# Shaping a nanobody against an HTH cro/C1-type protein

The nanobody covers a largely helical surface of its target, an HTH cro/C1-type domain-containing protein from Gammaproteobacteria. Aliphatic and aromatic side chains form a hydrophobic patch there, bordered by polar and acidic groups, and all three of the binder's CDR loops reach it.

Target sequence: MEALTGGRLTLGETIQAIRQCDEIKQSDFAKKLGVSKSYLCDLEKNRKEVSLKKAVEFAKILEYSEEFFVQLALEDMFERQGLHFELKVSKAA

Starting nanobody: QVQLQESGGGLVQAGGSLRLTCALSERRQRPFAMGWFRQPPGKEREFVASLILFLRGPHYTDSVKGRFTISRDNAENTLYLQMNSLKTEDTAVYYCAAAKGYSVGSEEDYDYWGQGTQVTVSS

In silico complex, binder last:
Amino acid sequence: MEALTGGRLTLGETIQAIRQCDEIKQSDFAKKLGVSKSYLCDLEKNRKEVSLKKAVEFAKILEYSEEFFVQLALEDMFERQGLHFELKVSKAA
Amino acid sequence: QVQLQESGGGLVQAGGSLRLTCALSERRQRPFAMGWFRQPPGKEREFVASLILFLRGPHYTDSVKGRFTISRDNAENTLYLQMNSLKTEDTAVYYCAAAKGYSVGSEEDYDYWGQGTQVTVSS
């Protein structure tokens, strides 16, 4: 049982988990997100960097927290620079 | 706004079993993680178990490993805690909690809380 010790999640891993939990084919999920199937494949494998605006858009479409998706995208950006920061994102009032 | 409602608590003899249920009411955002906490009499609320979507399997505090099982139904607004081989030290108010993200180790990681259900284990 190693669930909580697996390290941080990438945005791609999170999006893949949501797709798998909802049992949606990758092609149909790509249509739902407004992207190509090849884009979604790269995204899920963390081969594609996602802009903050796209992260917000995906969160809205999937009905998950925008702050959570933005936090994941930012942490992915930091990690690609070799920076290891713990981030907390809140929407402005 | 997410609302959580626990049920299934009660009085049970040591060695017995109970199944706790946590129902989510209508909400605008889906929680990414859910968990159970408990508050024994006269003690601080403590972590029991958590589940992050279908990632990395469930996590349990050491004292309940092998006896408690956290699960959720597919396509579900329902979280479960199956409690077997209950001991008197399991007596507590049990709380369901939900989180927007996947940080699940402490109370401050959770954004939504139920009101709790009493579990009393008698010898």

Residues are numbered sequentially along each chain, not by an antibody scheme. All structures and binding outcomes here are computed; none is measured. Each candidate is built from the best design so far and compared with it.

## 1. R30L + L53M + H59L

Binder R30, in CDR1, forms a salt bridge with target D22 and hydrogen bonds with E63 and Y64. In CDR2, L53 rests against target A17, I18 and C21, while binder H59 has no lasting contact. In this binder, the three mutations sharply reduce predicted binding.

No reliable pose emerges. Losing the arginine's polar bonds is a plausible cause, but the mutations cannot be separated.

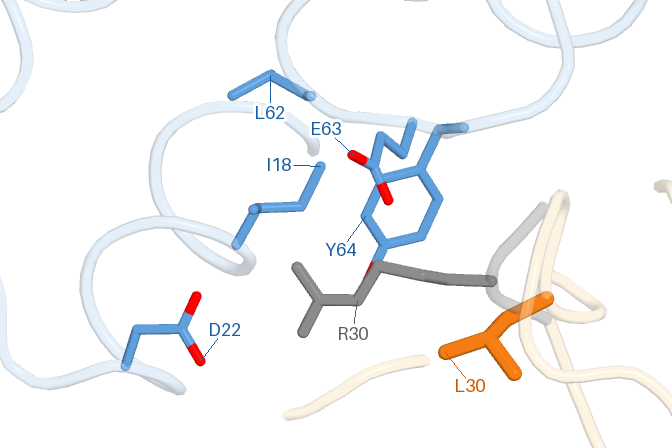
R30L beside target D22, E63 and Y64, with the old side chain gray, the new one orange and target residues blue. Only one of the repeated predictions is pictured each time, with dashes for its possible hydrogen bonds; the text follows the consensus of the predictions, so the two can differ.

## 2. P58L

Binder P58, in CDR2, makes no consistent contact with the target. There is reason to expect that P58L makes binding much weaker.

Leucine finds no partner either, yet the binder shifts. Despite some gains, its F32 leaves target L9 and its L53 leaves target A17 and I18. Proline restricts the backbone, so it may hold CDR2 in shape.

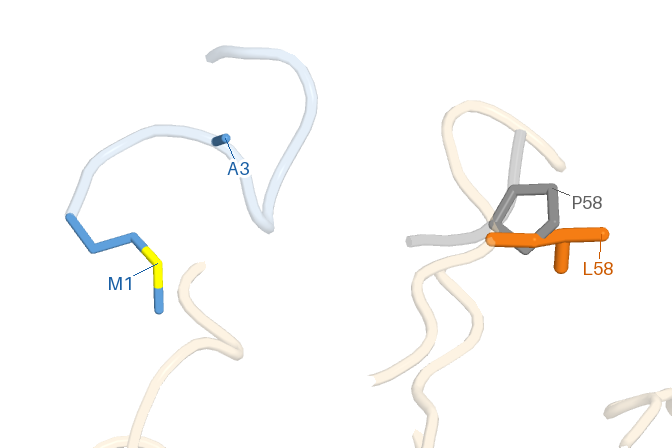
P58L with target M1 and A3.

## 3. G101E

Binder G101, in CDR3, only grazes target F68. Swapped into the best design so far, G101E is predicted to impair binding severely.

The glutamate meets target F68 and pairs with K88, but the pose moves, costing binder F32, L53 and R56 contacts with target I18, A17 and G6, respectively. Making room for a side chain may cost more than the salt bridge returns.

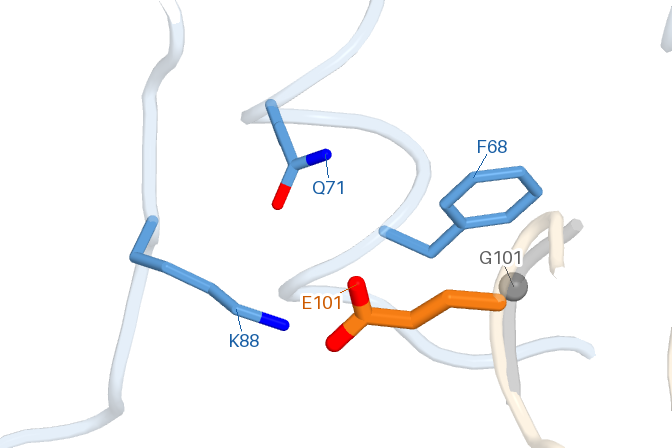
G101E with target F68, Q71 and K88.

## 4. Y102H

Binder Y102, in CDR3, lies against target R8, L9, F68 and L72 and hydrogen-bonds to the L9 backbone. The computed call on Y102H: far worse.

Histidine still touches target L9 and F68 but loses the hydrogen bond, and CDR2 loosens around target A17 and I18. The smaller ring probably cannot span the site as tyrosine does in this pose.

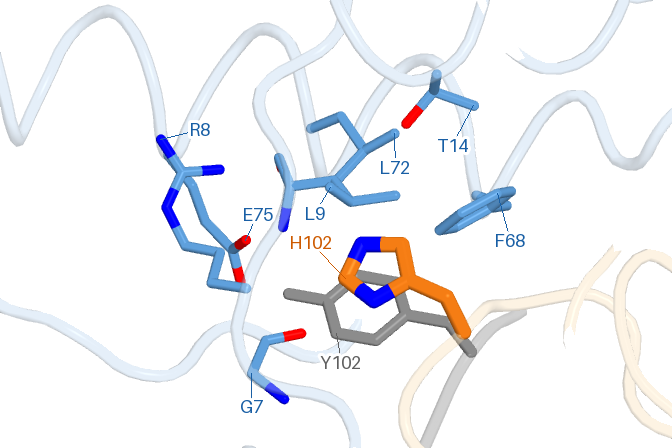
Y102H with target R8, L9, F68 and L72.

## 5. P58M

Methionine now replaces binder P58, which has no regular partner on the target. In this binder, P58M greatly reduces modelled binding.

Methionine stays off the target, and the binder shifts, gaining some contacts but shedding the same ones as with leucine. Two similar results suggest that the missing proline is what matters.

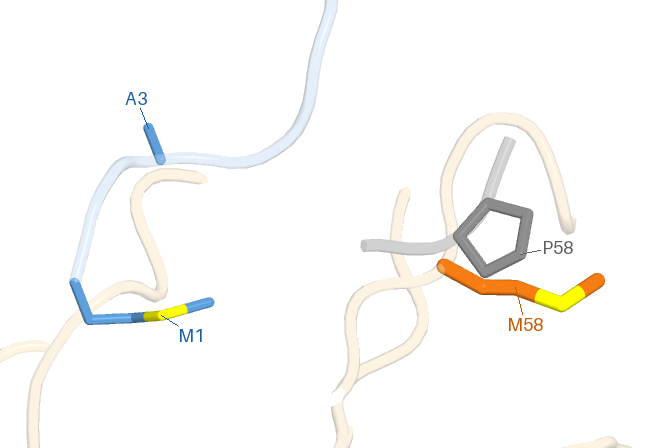
P58M with target M1 and A3.

## 6. F54P

Binder F54, in CDR2, leans on target C21. There is reason to expect that F54P makes binding stronger, and it is carried forward.

Proline touches the same cysteine, so contacts do not explain the gain. It may stiffen the loop in a shape suited to binding.

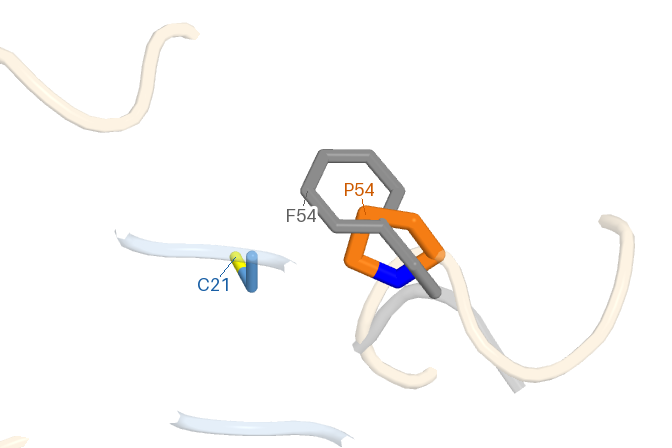
F54P beside target C21.

## 7. R28W + L53M + Y102I

Binder R28, in CDR1, brushes target E63; binder L53 touches target I18 and C21; and binder Y102 contacts target A3, R8, L9 and F68. Swapped into the best design so far, these mutations are predicted to impair binding greatly.

The binder cannot be placed with confidence. L53M also appeared in candidate 1, but neither case isolates its effect.

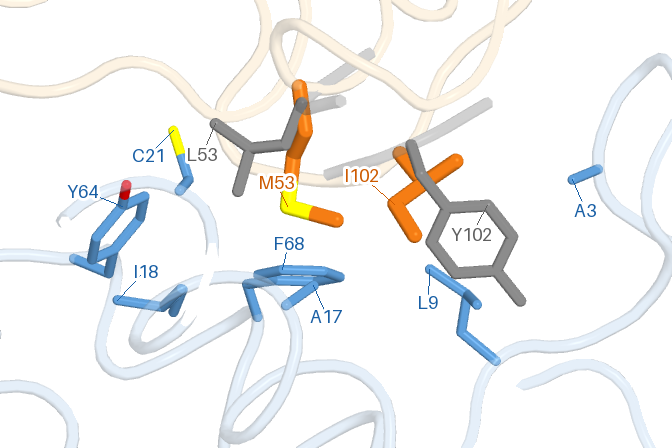
Y102I and L53M laid onto the earlier design's pose, with target L9, I18, C21 and F68.

## 8. F32L + L55I + V104I

In CDR1, F32 sits among target L9, T14, Y64 and F68. CDR2's L55 touches target L9 and A17, and CDR3's V104 touches target L4. The predicted call on this trio: worse.

Binder L32 keeps only target Y64 and F68, binder I55 retains its partners, and binder I104 moves to target A3. The binder's Y102 also switches its hydrogen bond from target L9 to T14. Thinner coverage of the hydrophobic patch may contribute.

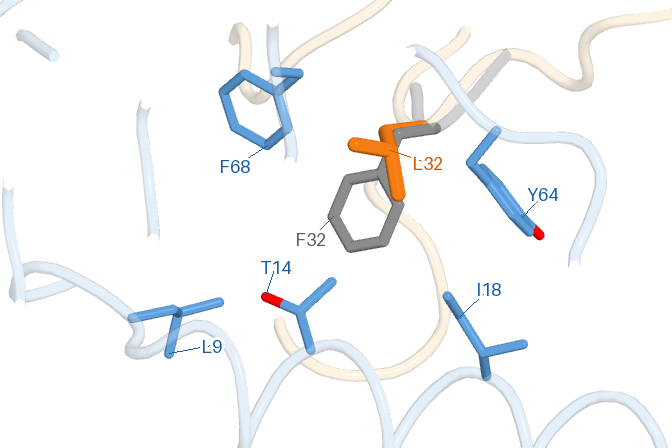
F32L with target L9, T14, Y64 and F68.

## 9. L55I

This candidate changes only binder L55, which rests on target L9 and A17. In this binder, L55I does not appreciably alter predicted binding, and leucine stays.

Isoleucine makes the same contacts. The previous loss therefore probably comes from F32L, V104I or the combination.

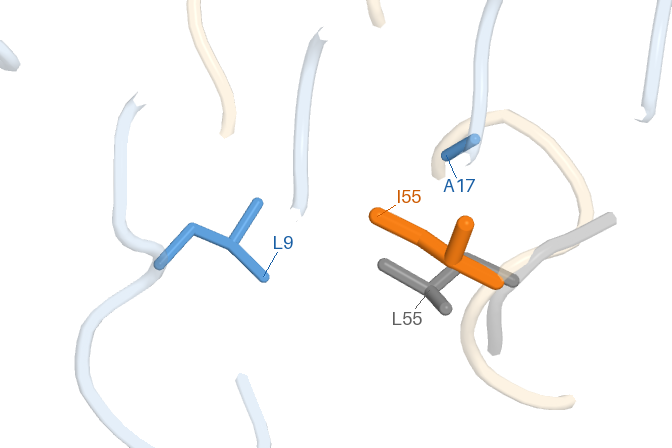
L55I beside target L9 and A17.

## 10. Y102H

With F54P in place, binder Y102 touches target A3, R8, L9 and F68 and still bonds to the L9 backbone. There is reason to expect that Y102H makes binding weaker.

Again, only the packing against target L9 and F68 survives, supporting the idea that histidine lacks the reach this pose requires.

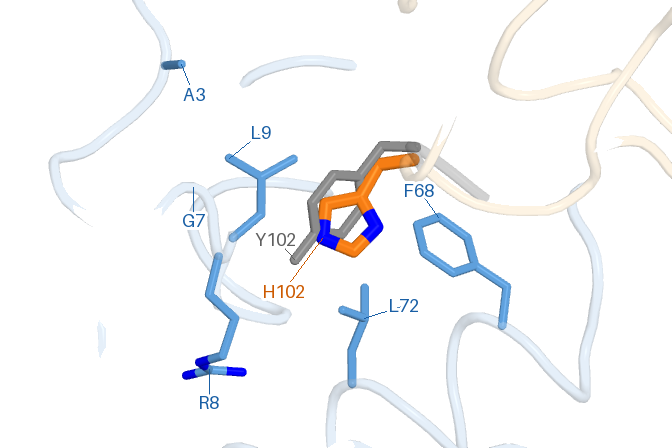
Y102H with target A3, R8, L9 and F68.

## 11. Q29K + L55V + G105Q

CDR1's Q29 lies against target Y64 and S65, binder L55 covers target L9 and A17, and CDR3's G105 skims target L4. Swapped into the best design so far, the set strongly impairs computed binding.

The lysine pairs with target E66, but valine no longer reaches target L9 and glutamine finds no stable partner. Binder R30 loses its hydrogen bond to target Y64, and binder K100 its salt bridge to target E67. These scattered losses seem to outweigh the new charge pair.

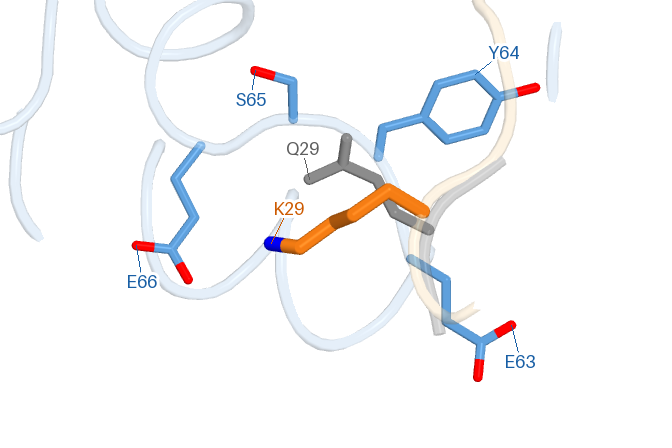
Q29K with target Y64, S65 and E66.

## 12. S103R

Binder S103, in CDR3, has no persistent contact with the target. The computed call on S103R: better. It joins F54P in the best design so far.

Arginine forms salt bridges with target E75 and E86. Its length and positive charge likely extend the interface to an acidic patch beyond serine's reach.

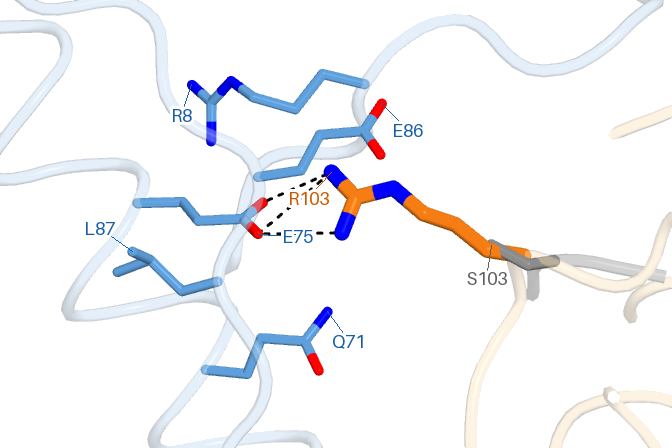
S103R with target Q71, E75 and E86.

## 13. R28G

Binder R28 makes only glancing contact with target E63. In this binder, R28G leaves predicted binding about the same and is not kept.

Glycine is equally marginal there, suggesting that this side chain contributes little.

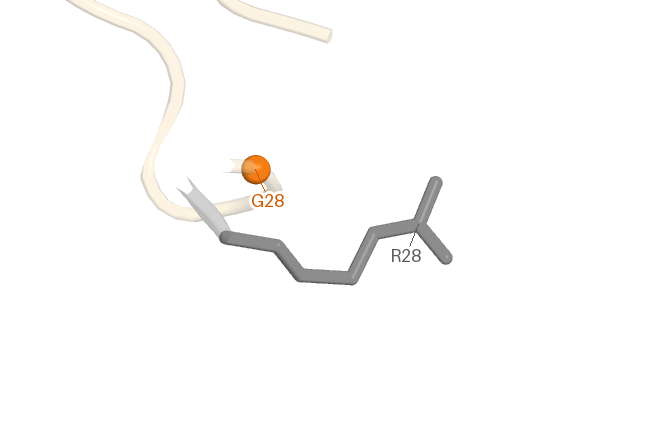
R28G, with no target residue close enough to be drawn.

## 14. F32W + G101R + Y102L

Binder F32 and Y102 both cover target L9 and F68, and binder G101 lies at the edge of that phenylalanine. There is reason to expect that these mutations together make binding much weaker.

No trustworthy pose is available to explain it. Candidate 3 hints that replacing binder G101 is costly, but any of the three could contribute.

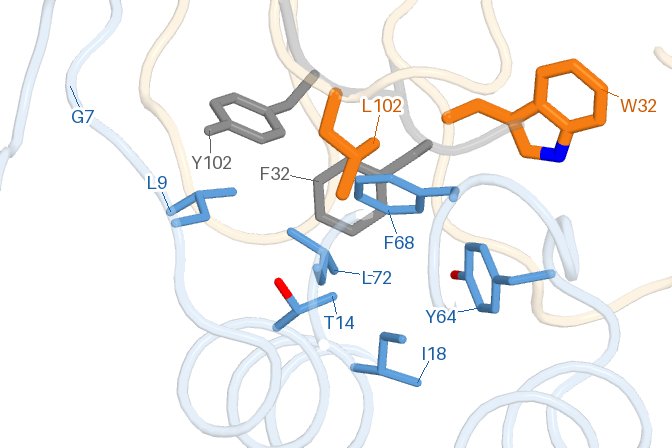
Y102L and F32W laid onto the earlier design's pose, with target L9, T14, Y64 and F68.

## 15. R56G + K100L + Y102D

CDR2's R56 touches target A3 and L9 and bonds to the G7 backbone. CDR3's K100 touches target S65 and pairs with E67, while binder Y102 contacts target R8, L9 and F68. Swapped into the best design so far, the combination boosts predicted binding, and all three are carried forward.

The pose shifts. Glycine lets go of the target, leucine keeps target S65, and aspartate touches target F68 while hydrogen-bonding to Q71. Binder P54 gains target A17 and I18, and binder R103 bonds to the backbone of target L87. The new seating may make tyrosine dispensable, though no single mutation can take the credit.

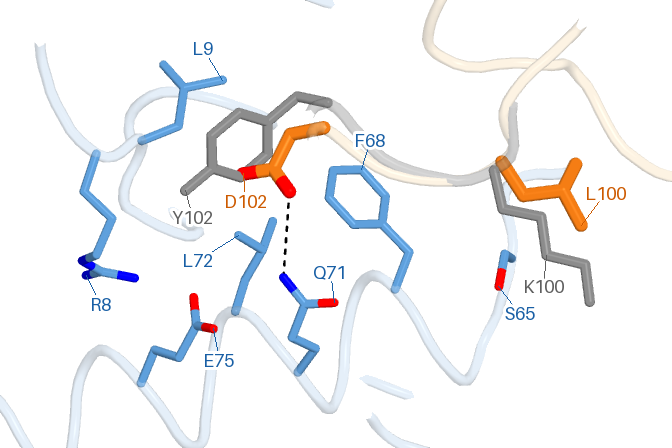
Y102D and K100L with target S65, F68 and Q71.

## 16. R30I

Binder R30 still pairs with target D22 and both touches and hydrogen-bonds to target E63 and Y64. The predicted call on R30I: worse.

Isoleucine preserves the packing and the backbone bond to target E63, but loses the salt bridge and the hydrogen bond to target Y64. Arginine's polar tip is therefore the likely difference.

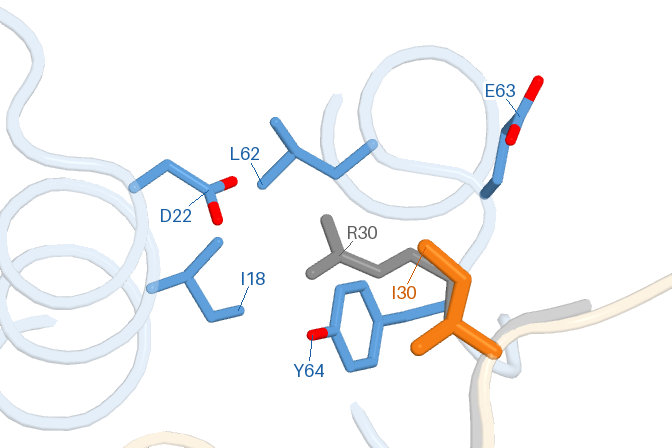
R30I with target D22, E63 and Y64.

## 17. S106R

Binder S106, in CDR3, has no sustained contact with the target. In this binder, S106R does not noticeably alter modelled binding, so serine remains.

Arginine finds no partner either. Compared with candidate 12, this suggests that positive charge helps only where it reaches an acidic group.

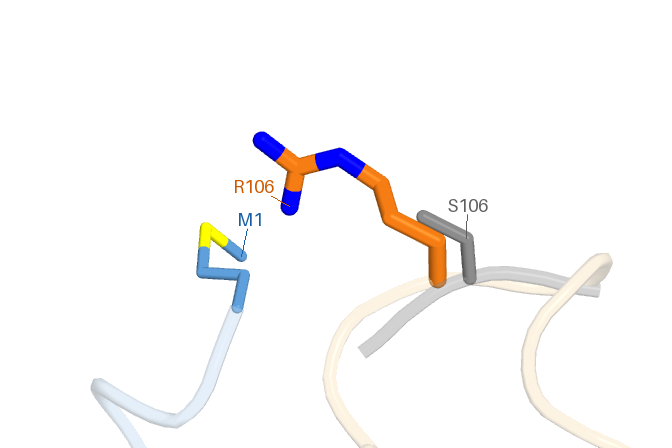
S106R with target M1.

## 18. G57I + L100K + R103K

CDR2's G57 grazes target T5, binder L100 touches target S65, and binder R103 bonds to target E75 and L87. There is reason to expect that the set makes binding neither stronger nor weaker, and it is not adopted.

Isoleucine reaches target L4, and binder K100 keeps target S65. Binder K103 pairs with target E75 and touches E86, without the L87 bond. Small gains and losses may cancel.

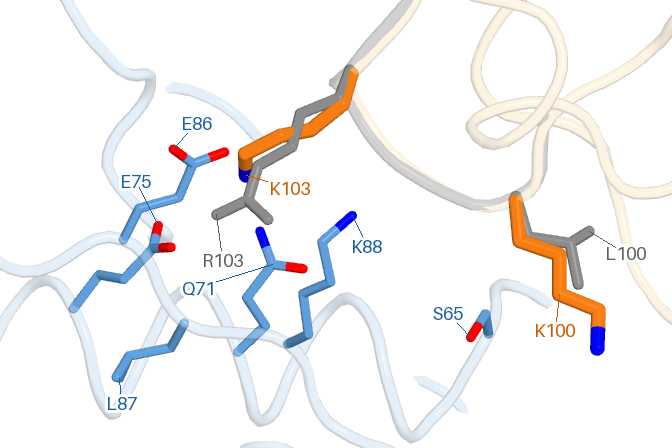
R103K and L100K with target S65, E75, E86 and L87.

## 19. F32W

Binder F32 nestles among target L9, T14, Y64 and F68. Swapped into the best design so far, F32W leaves predicted binding essentially unchanged, and phenylalanine stays.

Tryptophan adds target I18, but binder P54 loses that same residue, and binder D102 comes close to the like-charged target E75. The larger ring seems to fit without net benefit.

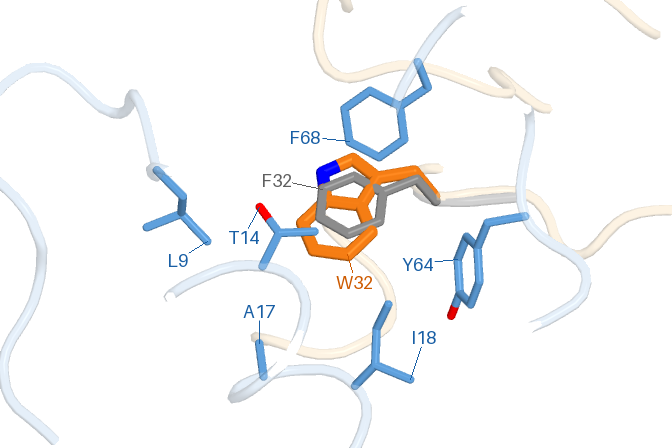
F32W with target L9, T14, I18, Y64 and F68.

## What this target wants from a binder

The best design overall is candidate 15, carrying F54P + R56G + K100L + Y102D + S103R. It has a confidently modelled interface and is predicted to bind far better than the starting nanobody.

Final sequence: QVQLQESGGGLVQAGGSLRLTCALSERRQRPFAMGWFRQPPGKEREFVASLILPLGGPHYTDSVKGRFTISRDNAENTLYLQMNSLKTEDTAVYYCAAALGDRVGSEEDYDYWGQGTQVTVSS

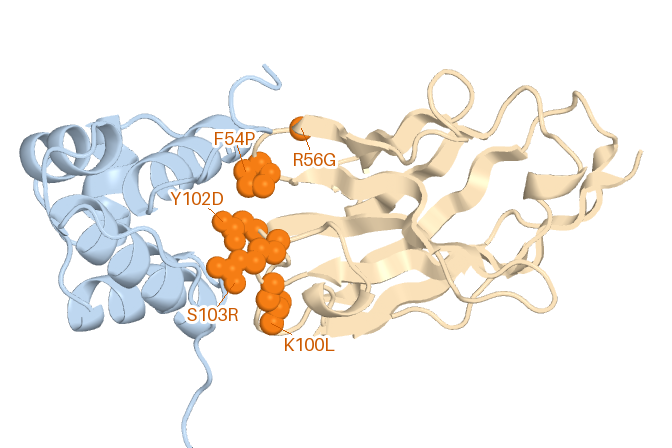
The final complex, with the target pale blue, the binder pale orange and side chains that differ from the start as orange spheres.

The predictions favor hydrophobic coverage of the central patch. Binder position 32 suits an aromatic ring against target L9, Y64 and F68. Proline suits binder position 54, against target A17, I18 and C21, and leucine or isoleucine suits position 55.

At the edges, they favor long, positive side chains: binder R30 facing target D22, and binder R103 facing target E75, with lysine a possible substitute at 103. Binder L100 meets target S65 and binder D102 meets target F68 and Q71, but their advantage is seen only together with R56G. In the earlier pose, tyrosine is preferred to histidine at binder position 102.

The predictions argue against removing the binder's P58, placing a large charged residue at its G101, or trading its R30 for a hydrophobic side chain. They favor a new salt bridge when the existing interface survives its arrival.